# Mutating a minibinder against a DUF35 domain-containing protein

The surface this binder covers, on a DUF35 domain-containing protein from Sulfolobaceae, is made of strands, neighbouring loops and part of a helix. It mixes aliphatic and aromatic side chains with polar groups.

Target sequence: MDGIPLLFKYSVPDKLYEKFWEGLKKGEIYTTKCKKCNTLYYPPRKDCEKCMSSDMEWVKLSNEGILMTYSIVKQKPQGFENYSDYTVGIARNSDGANLMCWVKGEAKVGKKVRLTTDGQRVICEVIK

Starting binder sequence: GEYEEMRREMIFIFQQLLQQARERGNKELIRIVAEEFLNWFAFFGGFDSEEYREARRFFEELQ

Modelled complex:
């Protein structure tokens, strides 16, 4: 079974986050950044925890990144024993955000990745 | 329900990432993983969940 974990099958039904979910469907990764202090958040937030402002702007994240860490998941959680092995990781993109992703290709710390999406989740495609 | 399955899966995935970072002995990677974990729990569950509070405590311990 080549299933993907349930984590991103559940979308939050909040209109404020609609841009994030609609962006993924279009192959784009959007998040929010505070207009006052320029703090970039991922995943998106409705308010800035540093300056307490609700004046957030939507920004499109760069799809270029570096794989910071990863884990090959062979032992599945209860109820998911039939899933194929998969790799999860965190990439740091060129905007400075850390993004959880599902890794495609040969995972190795420090590898360049292209951040894509399948419409539901962020994919880290290893380039080299 | 479906939400609780998602939360369990999210905890499992981040535990796998934390395990790997710990095995490498890299404190900065541990911090990066913990922060991502914290932010995703805030995103899905808000700031009142026990999982968020536990993740917050762990993250602050790394400061």
């Amino acid at each position: 079974m080549d299933g993907i974990p349930l984590l991103f099958k559940y979308s939050v039904p909040d209109k404020l986050y609609e841009k994030f979910w609609e962006g993924l469907k279009k192959g784009e990764i959007y998040t929010t950044k505070c207009k006052k202090c320029n703090t970039l958040y991922y995943p998106p937030r409705k308010d800035c925890e540093k300056c307490m402002s609700s004046d957030m702007e939507w920004v499109k994240l760069s799809n270029e990144g570096i794989l910071m860490t990863y884990s090959i998941v062979k032992q599945k959680p209860q109820g998911f024993e039939n899933y194929s092995d998969y790799t999860v990781g965190i990439a740091r993109n060129s905007d400075g955000a850390n993004l959880m992703c599902w890794v495609k290709g040969e995972a190795k710390v420090g590898k360049k990745v292209r951040l894509t999406t399948d419409g539901q989740r962020v994919i880290c495609e290893v380039i080299k | 329900g479906e939400y609780e399955e998602m939360r369990r899966e999210m905890i499992f995935i981040f535990q796998q990432l934390l395990q790997q970072a710990r095995e490498r002995g890299n404190k900065e990677l541990i911090r990066i993983v913990a922060e991502e974990f914290l932010n995703w729990f805030a995103f899905f569950g808000g700031f009142d969940s026990e999982e968020y509070r536990e993740a917050r405590r762990f993250f602050e311990e790394l400061q």

All structures and binding effects here are inferred by computation, not observed. Each step mutates the working design, meaning the best binder so far.

## Step 1: Q to E at position 16, I to K at 32, E to A at 36, R to L at 56

Binder Q16 touches target V73, and I32 rests on target I90 and N98. Binder E36 lies against target I90, L99 and M100, hydrogen bonding to the M100 backbone. Position 56 has no steady partner.

Relative to the starting design, predicted affinity is lowered. Alanine loses the backbone bond, and lysine sits near the like charge of target R92. Either could outweigh the new glutamate's bond to target S71.

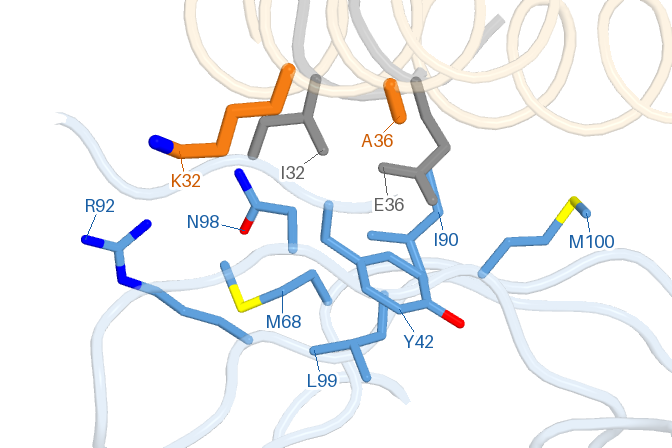
E to A at 36 and I to K at 32 near target I90, R92 and M100, with old side chains gray, new ones orange and target residues blue. Only one of the repeated predictions is pictured each time, with dashes for its possible hydrogen bonds; the text counts only contacts that most of the models share.

## Step 2: I to A at position 13, Q to R at 16, F to N at 43, F to H at 47

Binder I13 contacts target P5, V88 and W102, while positions 16 and 47 meet target V73 and R45 respectively. Binder F43 nestles among target Y17, F20, W21, P43 and P44.

Swapped in, these mutations leave predicted binding about the same, and none is kept. Alanine touches target V88 and M100, but the other new residues make little contact. The binder shifts, and fresh contacts, including binder W40 against target W21, may compensate.

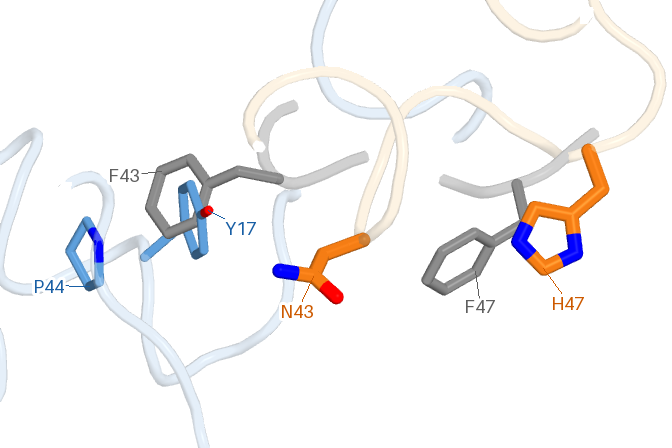
F to N at 43 and F to H at 47 with target Y17 and P44, the old binder overlaid on the new pose.

## Step 3: E to I at position 5, F to I at 12, F to L at 44, F to D at 47

Binder E5 touches target L6, and F12 covers target V73, K76 and P77. Binder F44 and F47 meet target V12 and R45 respectively.

With these mutations, the complex is expected to be more stable, and this becomes the working design. Binder I5 reaches target F80, I12 meets target Q75 and P77, and L44 only grazes target L7. The aspartate forms a salt bridge with target R45. Nonpolar contact with F80 may help, though no mutation is tested alone.

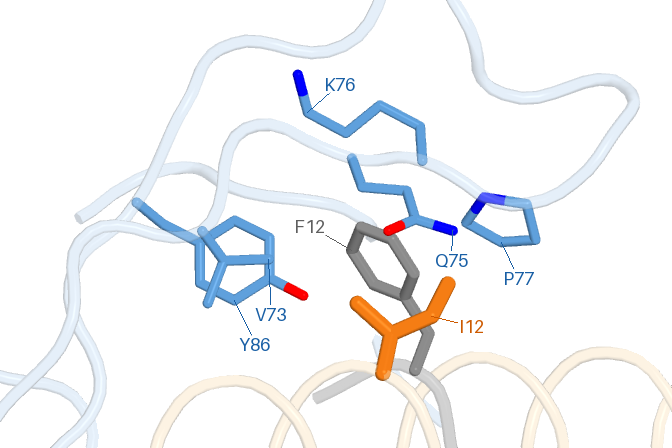
F to I at 12 beside target V73, Q75, K76 and P77.

## Step 4: F to R at position 14, D to H at 47

Binder F14 has no steady partner at this point, while D47 pairs with target R45.

The mutant is predicted to bind more avidly, and both mutations carry forward. Neither new residue holds a target contact, and the salt bridge is gone. Binder W40 regains target F20, but the contacts do not clearly explain the improvement.

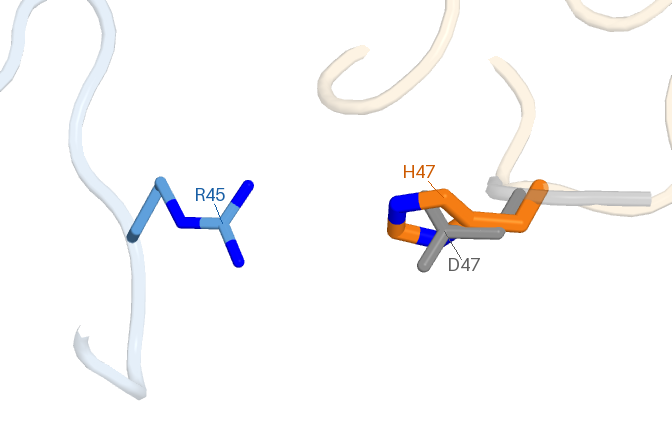
D to H at 47 with target R45.

## Step 5: I to V at positions 5 and 12, I to R at 32, F to Q at 43

Binder I5 and I12 lie along the target loop carrying P77. Binder I32 touches target I90 and N98, and F43 sits in the target's cluster of aromatics and prolines.

The change greatly hurts predicted binding. Glutamine retains only target Y17, arginine only target N98, and binder V12 only target Q75, while V5 keeps its partners. Losing nonpolar contact at several sites is the likely cost.

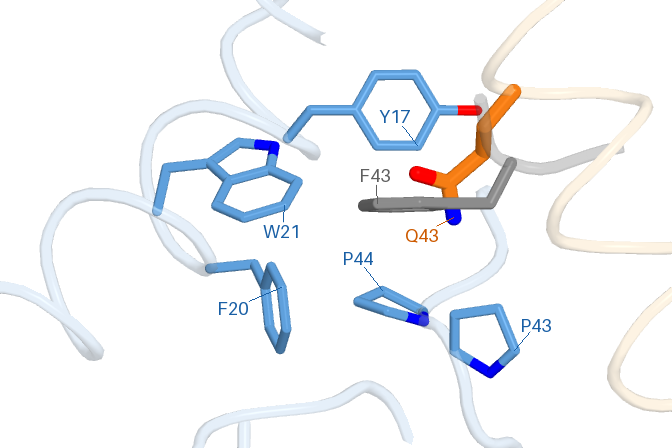
F to Q at 43 among target Y17, F20, W21, P43 and P44.

## Step 6: L to Y at position 29, E to Y at 36

Binder L29 leans on target M68 and T69, while E36 touches target I90 and bonds to the M100 backbone.

Against the working design, modelled affinity is sharply lowered. Yet binder Y29 keeps both partners, and Y36 keeps the backbone bond while trading target I90 for Y42. The rings may be too bulky, but the contacts leave so large a loss unexplained.

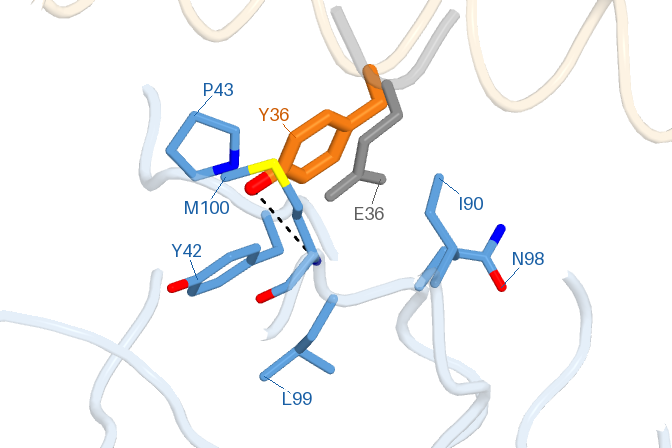
E to Y at 36 near target Y42, I90, L99 and M100.

## Step 7: R to K at position 8, L to F at 29, F to L at 43, L to E at 44

Binder R8 grazes target P77 and Q78, and L29 meets target M68 and T69. Binder F43 occupies the aromatic cluster, where L44 also touches target W21.

These swaps severely impair predicted binding, and the binder cannot be placed reliably. Removing a ring and adding charge beside the nonpolar cluster may be responsible, as may extra bulk at position 29.

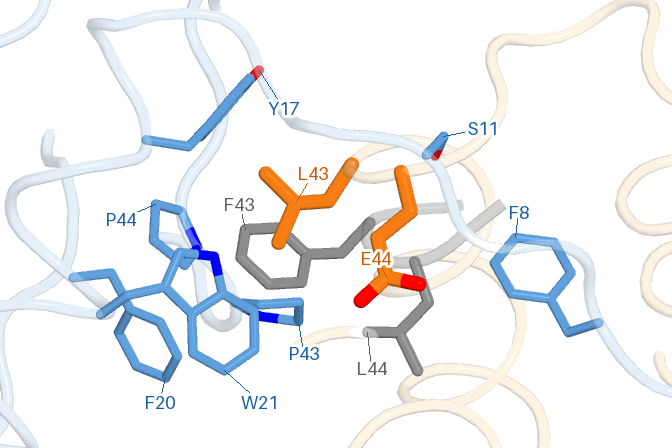
F to L at 43 and L to E at 44 with target Y17, F20 and W21.

## Step 8: I to R at position 5, I to T at 32

Binder I5 rests on target P77 and F80, and I32 on target I90 and N98.

If the binder acquires this pair, the complex is expected to be less stable. Arginine touches target F80 and Y83 but approaches the positive R121, while threonine loses target I90. Repulsion and reduced nonpolar contact are both plausible causes.

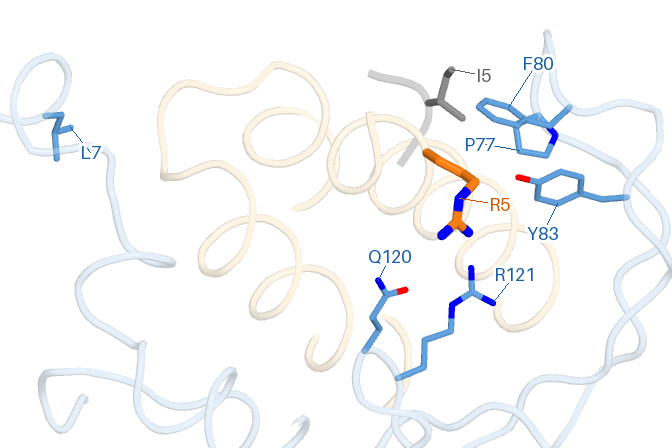
I to R at 5 near target F80, Y83 and R121.

## Step 9: M to E at position 6, L to M at 44

Binder M6 touches target L7, and binder L44 touches target W21.

The mutant is predicted to bind much as the working design does and is not kept. Glutamate bonds to the backbone of target L7 and F8, and methionine meets target F8. The cost of stripping water from a carboxylate may offset the new bonds.

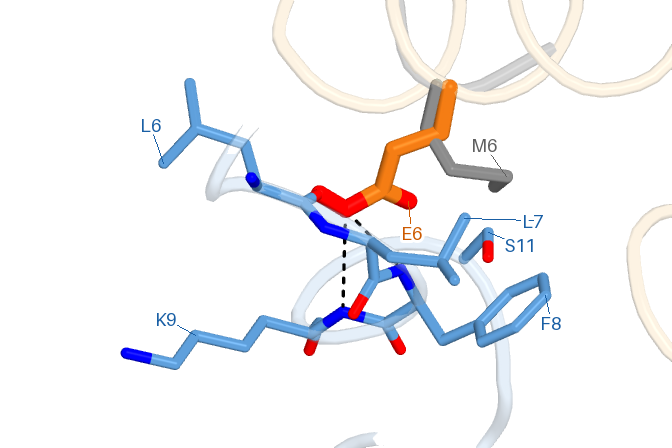
M to E at 6 beside target L6, L7 and F8.

## Step 10: E to D at position 9, L to K at 17, R to V at 24, L to I at 44

Binder E9 and R24 hydrogen bond to target Y86 and T69 respectively. Binder L17 lies on target Y70, S71 and V88, and L44 on target W21.

The change hurts computed binding severely. In a shifted pose, aspartate pairs with target R121 and lysine bonds to target T69, while positions 24 and 44 lose contact. These polar links probably cannot replace the nonpolar contacts lost at binder positions 5 and 17.

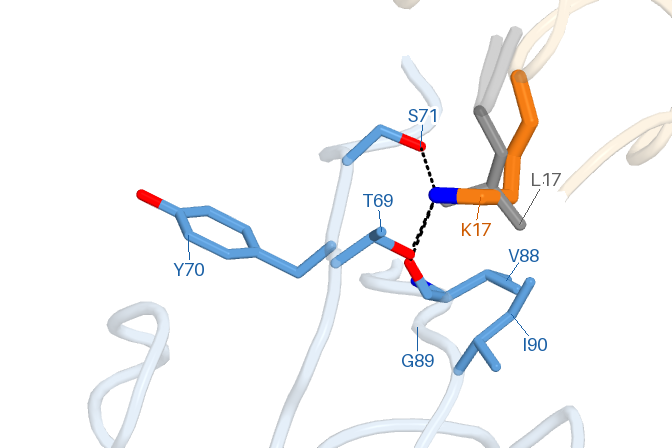
L to K at 17 near target T69, Y70 and V88.

## Step 11: M to E at position 6, N to D at 26

Binder M6 contacts target L7, while N26, in a binder loop, has no steady partner.

Predicted affinity is neither clearly raised nor lowered, so the working design stands. Glutamate now bonds to the backbone of target K9, but binder R24 loses its bond to target T69. Gains and losses may cancel.

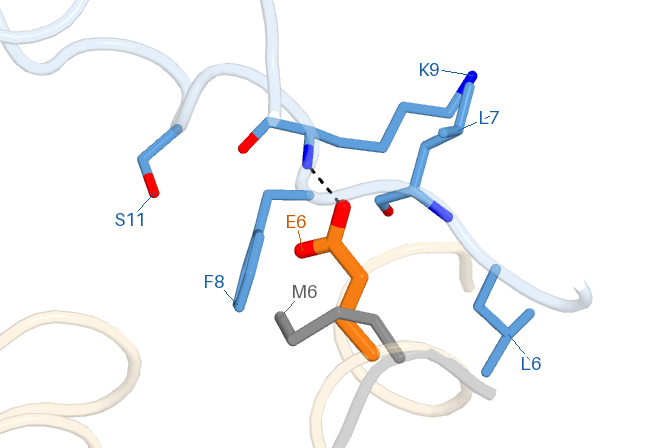
M to E at 6 beside target L7, F8 and K9.

## Step 12: E to S at position 2, Q to N at 16, L to Y at 17, W to Y at 40

Binder E2 touches target Y10, Q16 meets target V73, and L17 covers target Y70, S71 and V88. Binder W40 spans target F20, Y42, P43 and M100.

Placed in the working design, these mutations strongly impair modelled binding. The first three positions all gain hydrogen bonds, but binder Y40 loses target F20 and Y42, and binder I32 leaves target I90. The added bonds seem a poor exchange for nonpolar fit.

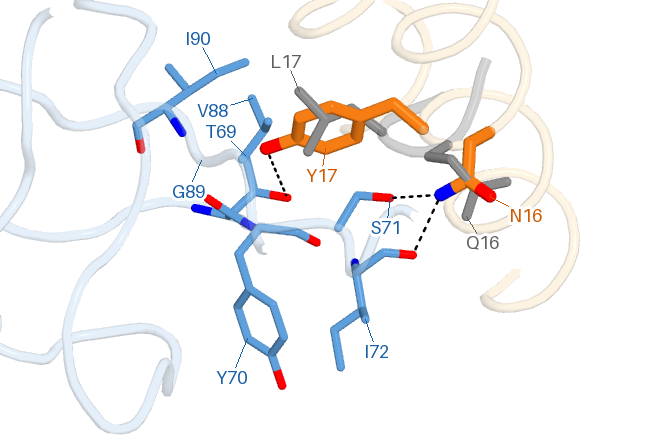
L to Y at 17 and Q to N at 16 along target T69, Y70, S71 and I72.

## Step 13: Y to E at position 3, M to Q at 6, I to K at 13, I to N at 32

Binder Y3 has no steady partner, and M6 touches target L7. Binder I13 sits against target Y86, V88 and W102, and I32 against target I90 and N98.

With this set, the complex is predicted to be far less stable, and no dependable binding arrangement emerges. Burying lysine among nonpolar residues is a likely penalty, and asparagine at 32 may add to it.

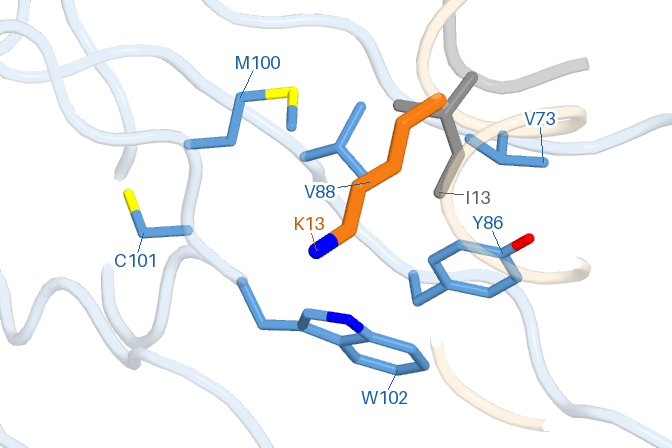
I to K at 13 with target Y86, V88 and W102.

## Step 14: E to R at position 9, M to N at 10, L to R at 17, Q to R at 20

Binder E9 bonds to target Y86, and M10 touches target M100. Binder L17 and Q20 share target S71, the leucine also reaching Y70 and V88.

This mutant is expected to bind far less avidly. Its placement is too uncertain to assign contacts, but three long, positive side chains probably suit this largely nonpolar face poorly.

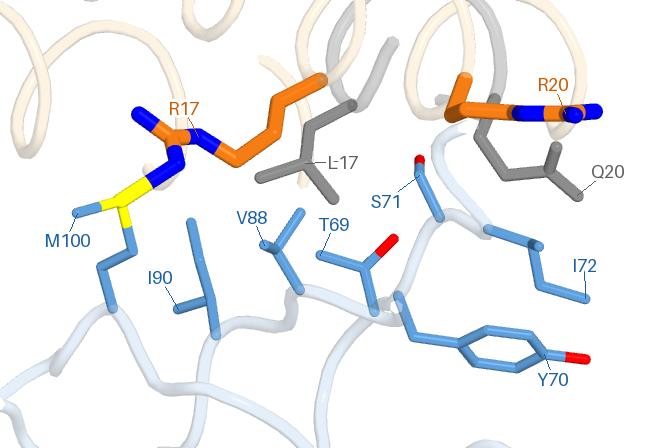
L to R at 17 and Q to R at 20 with target Y70, S71 and V88.

## Step 15: E to R at position 2, I to L at 5, M to E at 6, L to A at 29

Binder E2 touches target Y10, and M6 touches target L7. Binder I5 meets target P77 and F80, and L29 meets target M68 and T69.

The change helps predicted binding and gives a new working design. Arginine meets target L7, leucine keeps both loop partners, and alanine retains target T69. Glutamate lies against target L6, L7 and Y10 and bonds to the L7 backbone, while binder R24 switches its bond to target Y70. The same glutamate brings no net gain in steps 9 and 11, so the accompanying mutations probably matter.

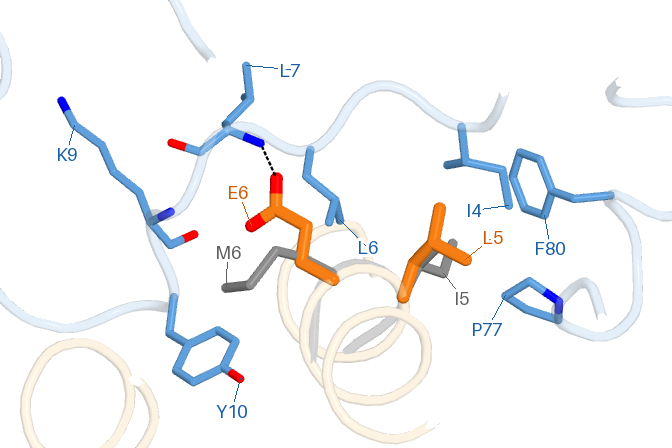
M to E at 6 and I to L at 5 near target L7, Y10, P77 and F80.

## Step 16: E to L at position 6, R to H at 8, I to V at 13, E to D at 28

Binder E6 bonds to the backbone of target L7, and R8 grazes target P77. Binder I13 contacts target Y86, V88 and M100, while E28 forms a salt bridge with target R92.

Relative to the working design, computed affinity is lowered. Valine keeps only target V88, and the other three hold no steady contact. The shorter residues at 13 and 28 may lack reach, and leucine's side chain cannot hydrogen bond.

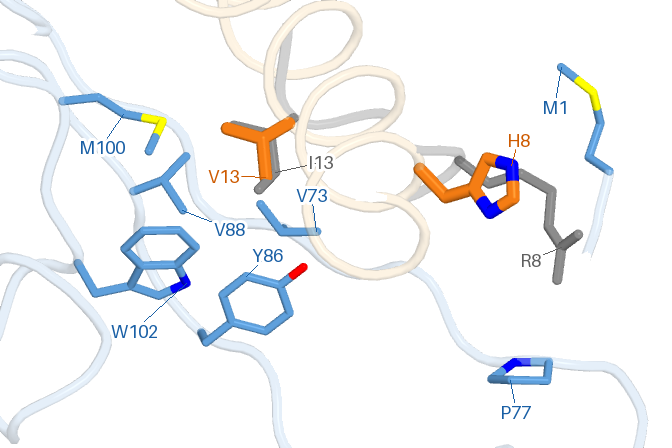
I to V at 13 and R to H at 8 near target P77, Y86, V88 and M100.

## Step 17: Y to K at position 3, Q to N at 15, Q to S at 16, R to Q at 24

Binder Y3 touches target Y10, and Q15 has no steady partner. Binder Q16 contacts target S71 and V73, and R24 bonds to target Y70.

These swaps do not appreciably alter predicted binding and are not kept. Serine adds bonds to target S71 and the I72 backbone, perhaps balancing the contacts lost at positions 3 and 24.

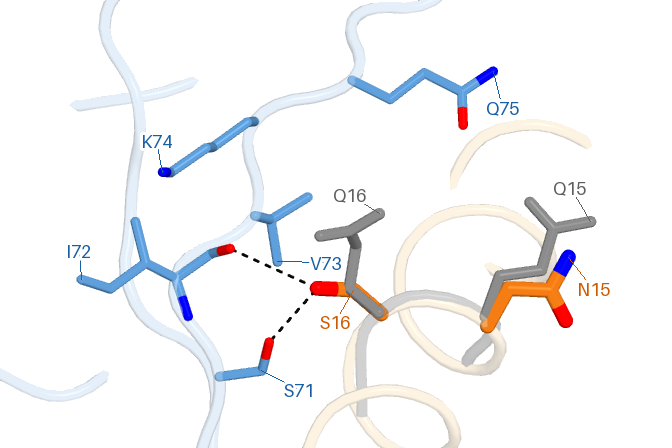
Q to S at 16 and Q to N at 15 near target S71, I72 and V73.

## What this target wants from a binder

The best design is that of step 15, which builds on steps 3 and 4 and is predicted to bind far better than the start.

Final sequence: GRYELERREMIIIRQQLLQQARERGNKEAIRIVAEEFLNWFAFLGGHDSEEYREARRFFEELQ

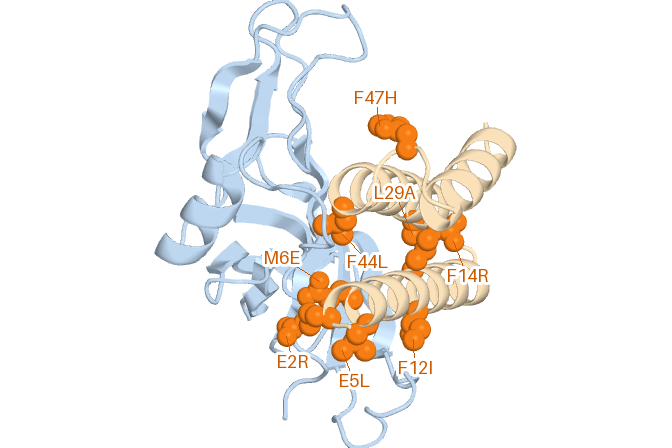
The final complex, with the target pale blue, the binder pale orange and side chains that differ from the start as orange spheres.

The predictions favor aliphatic residues along the binder's first helix: leucine or isoleucine at 5 and isoleucine at 12 against the target's P77 loop, and I13 and L17 around target V88. On the second helix they favor I32 against target I90, with the large rings of W40 and F43 near target F20 and P43. A design lacking both I13 and F43 does hold level, but in a shifted pose.

The favored polar residues each have a partner. Binder E6 and E36 reach the target backbone at L7 and M100, while binder E9, R24 and E28 meet target Y86, Y70 and R92 respectively.

The predictions disfavor designs with positive charge at binder positions 13 or 17 or near target R92 and R121, polar residues at 32, or aromatics at 29, where alanine is accommodated. Because every step combines mutations, each of these preferences remains an inference.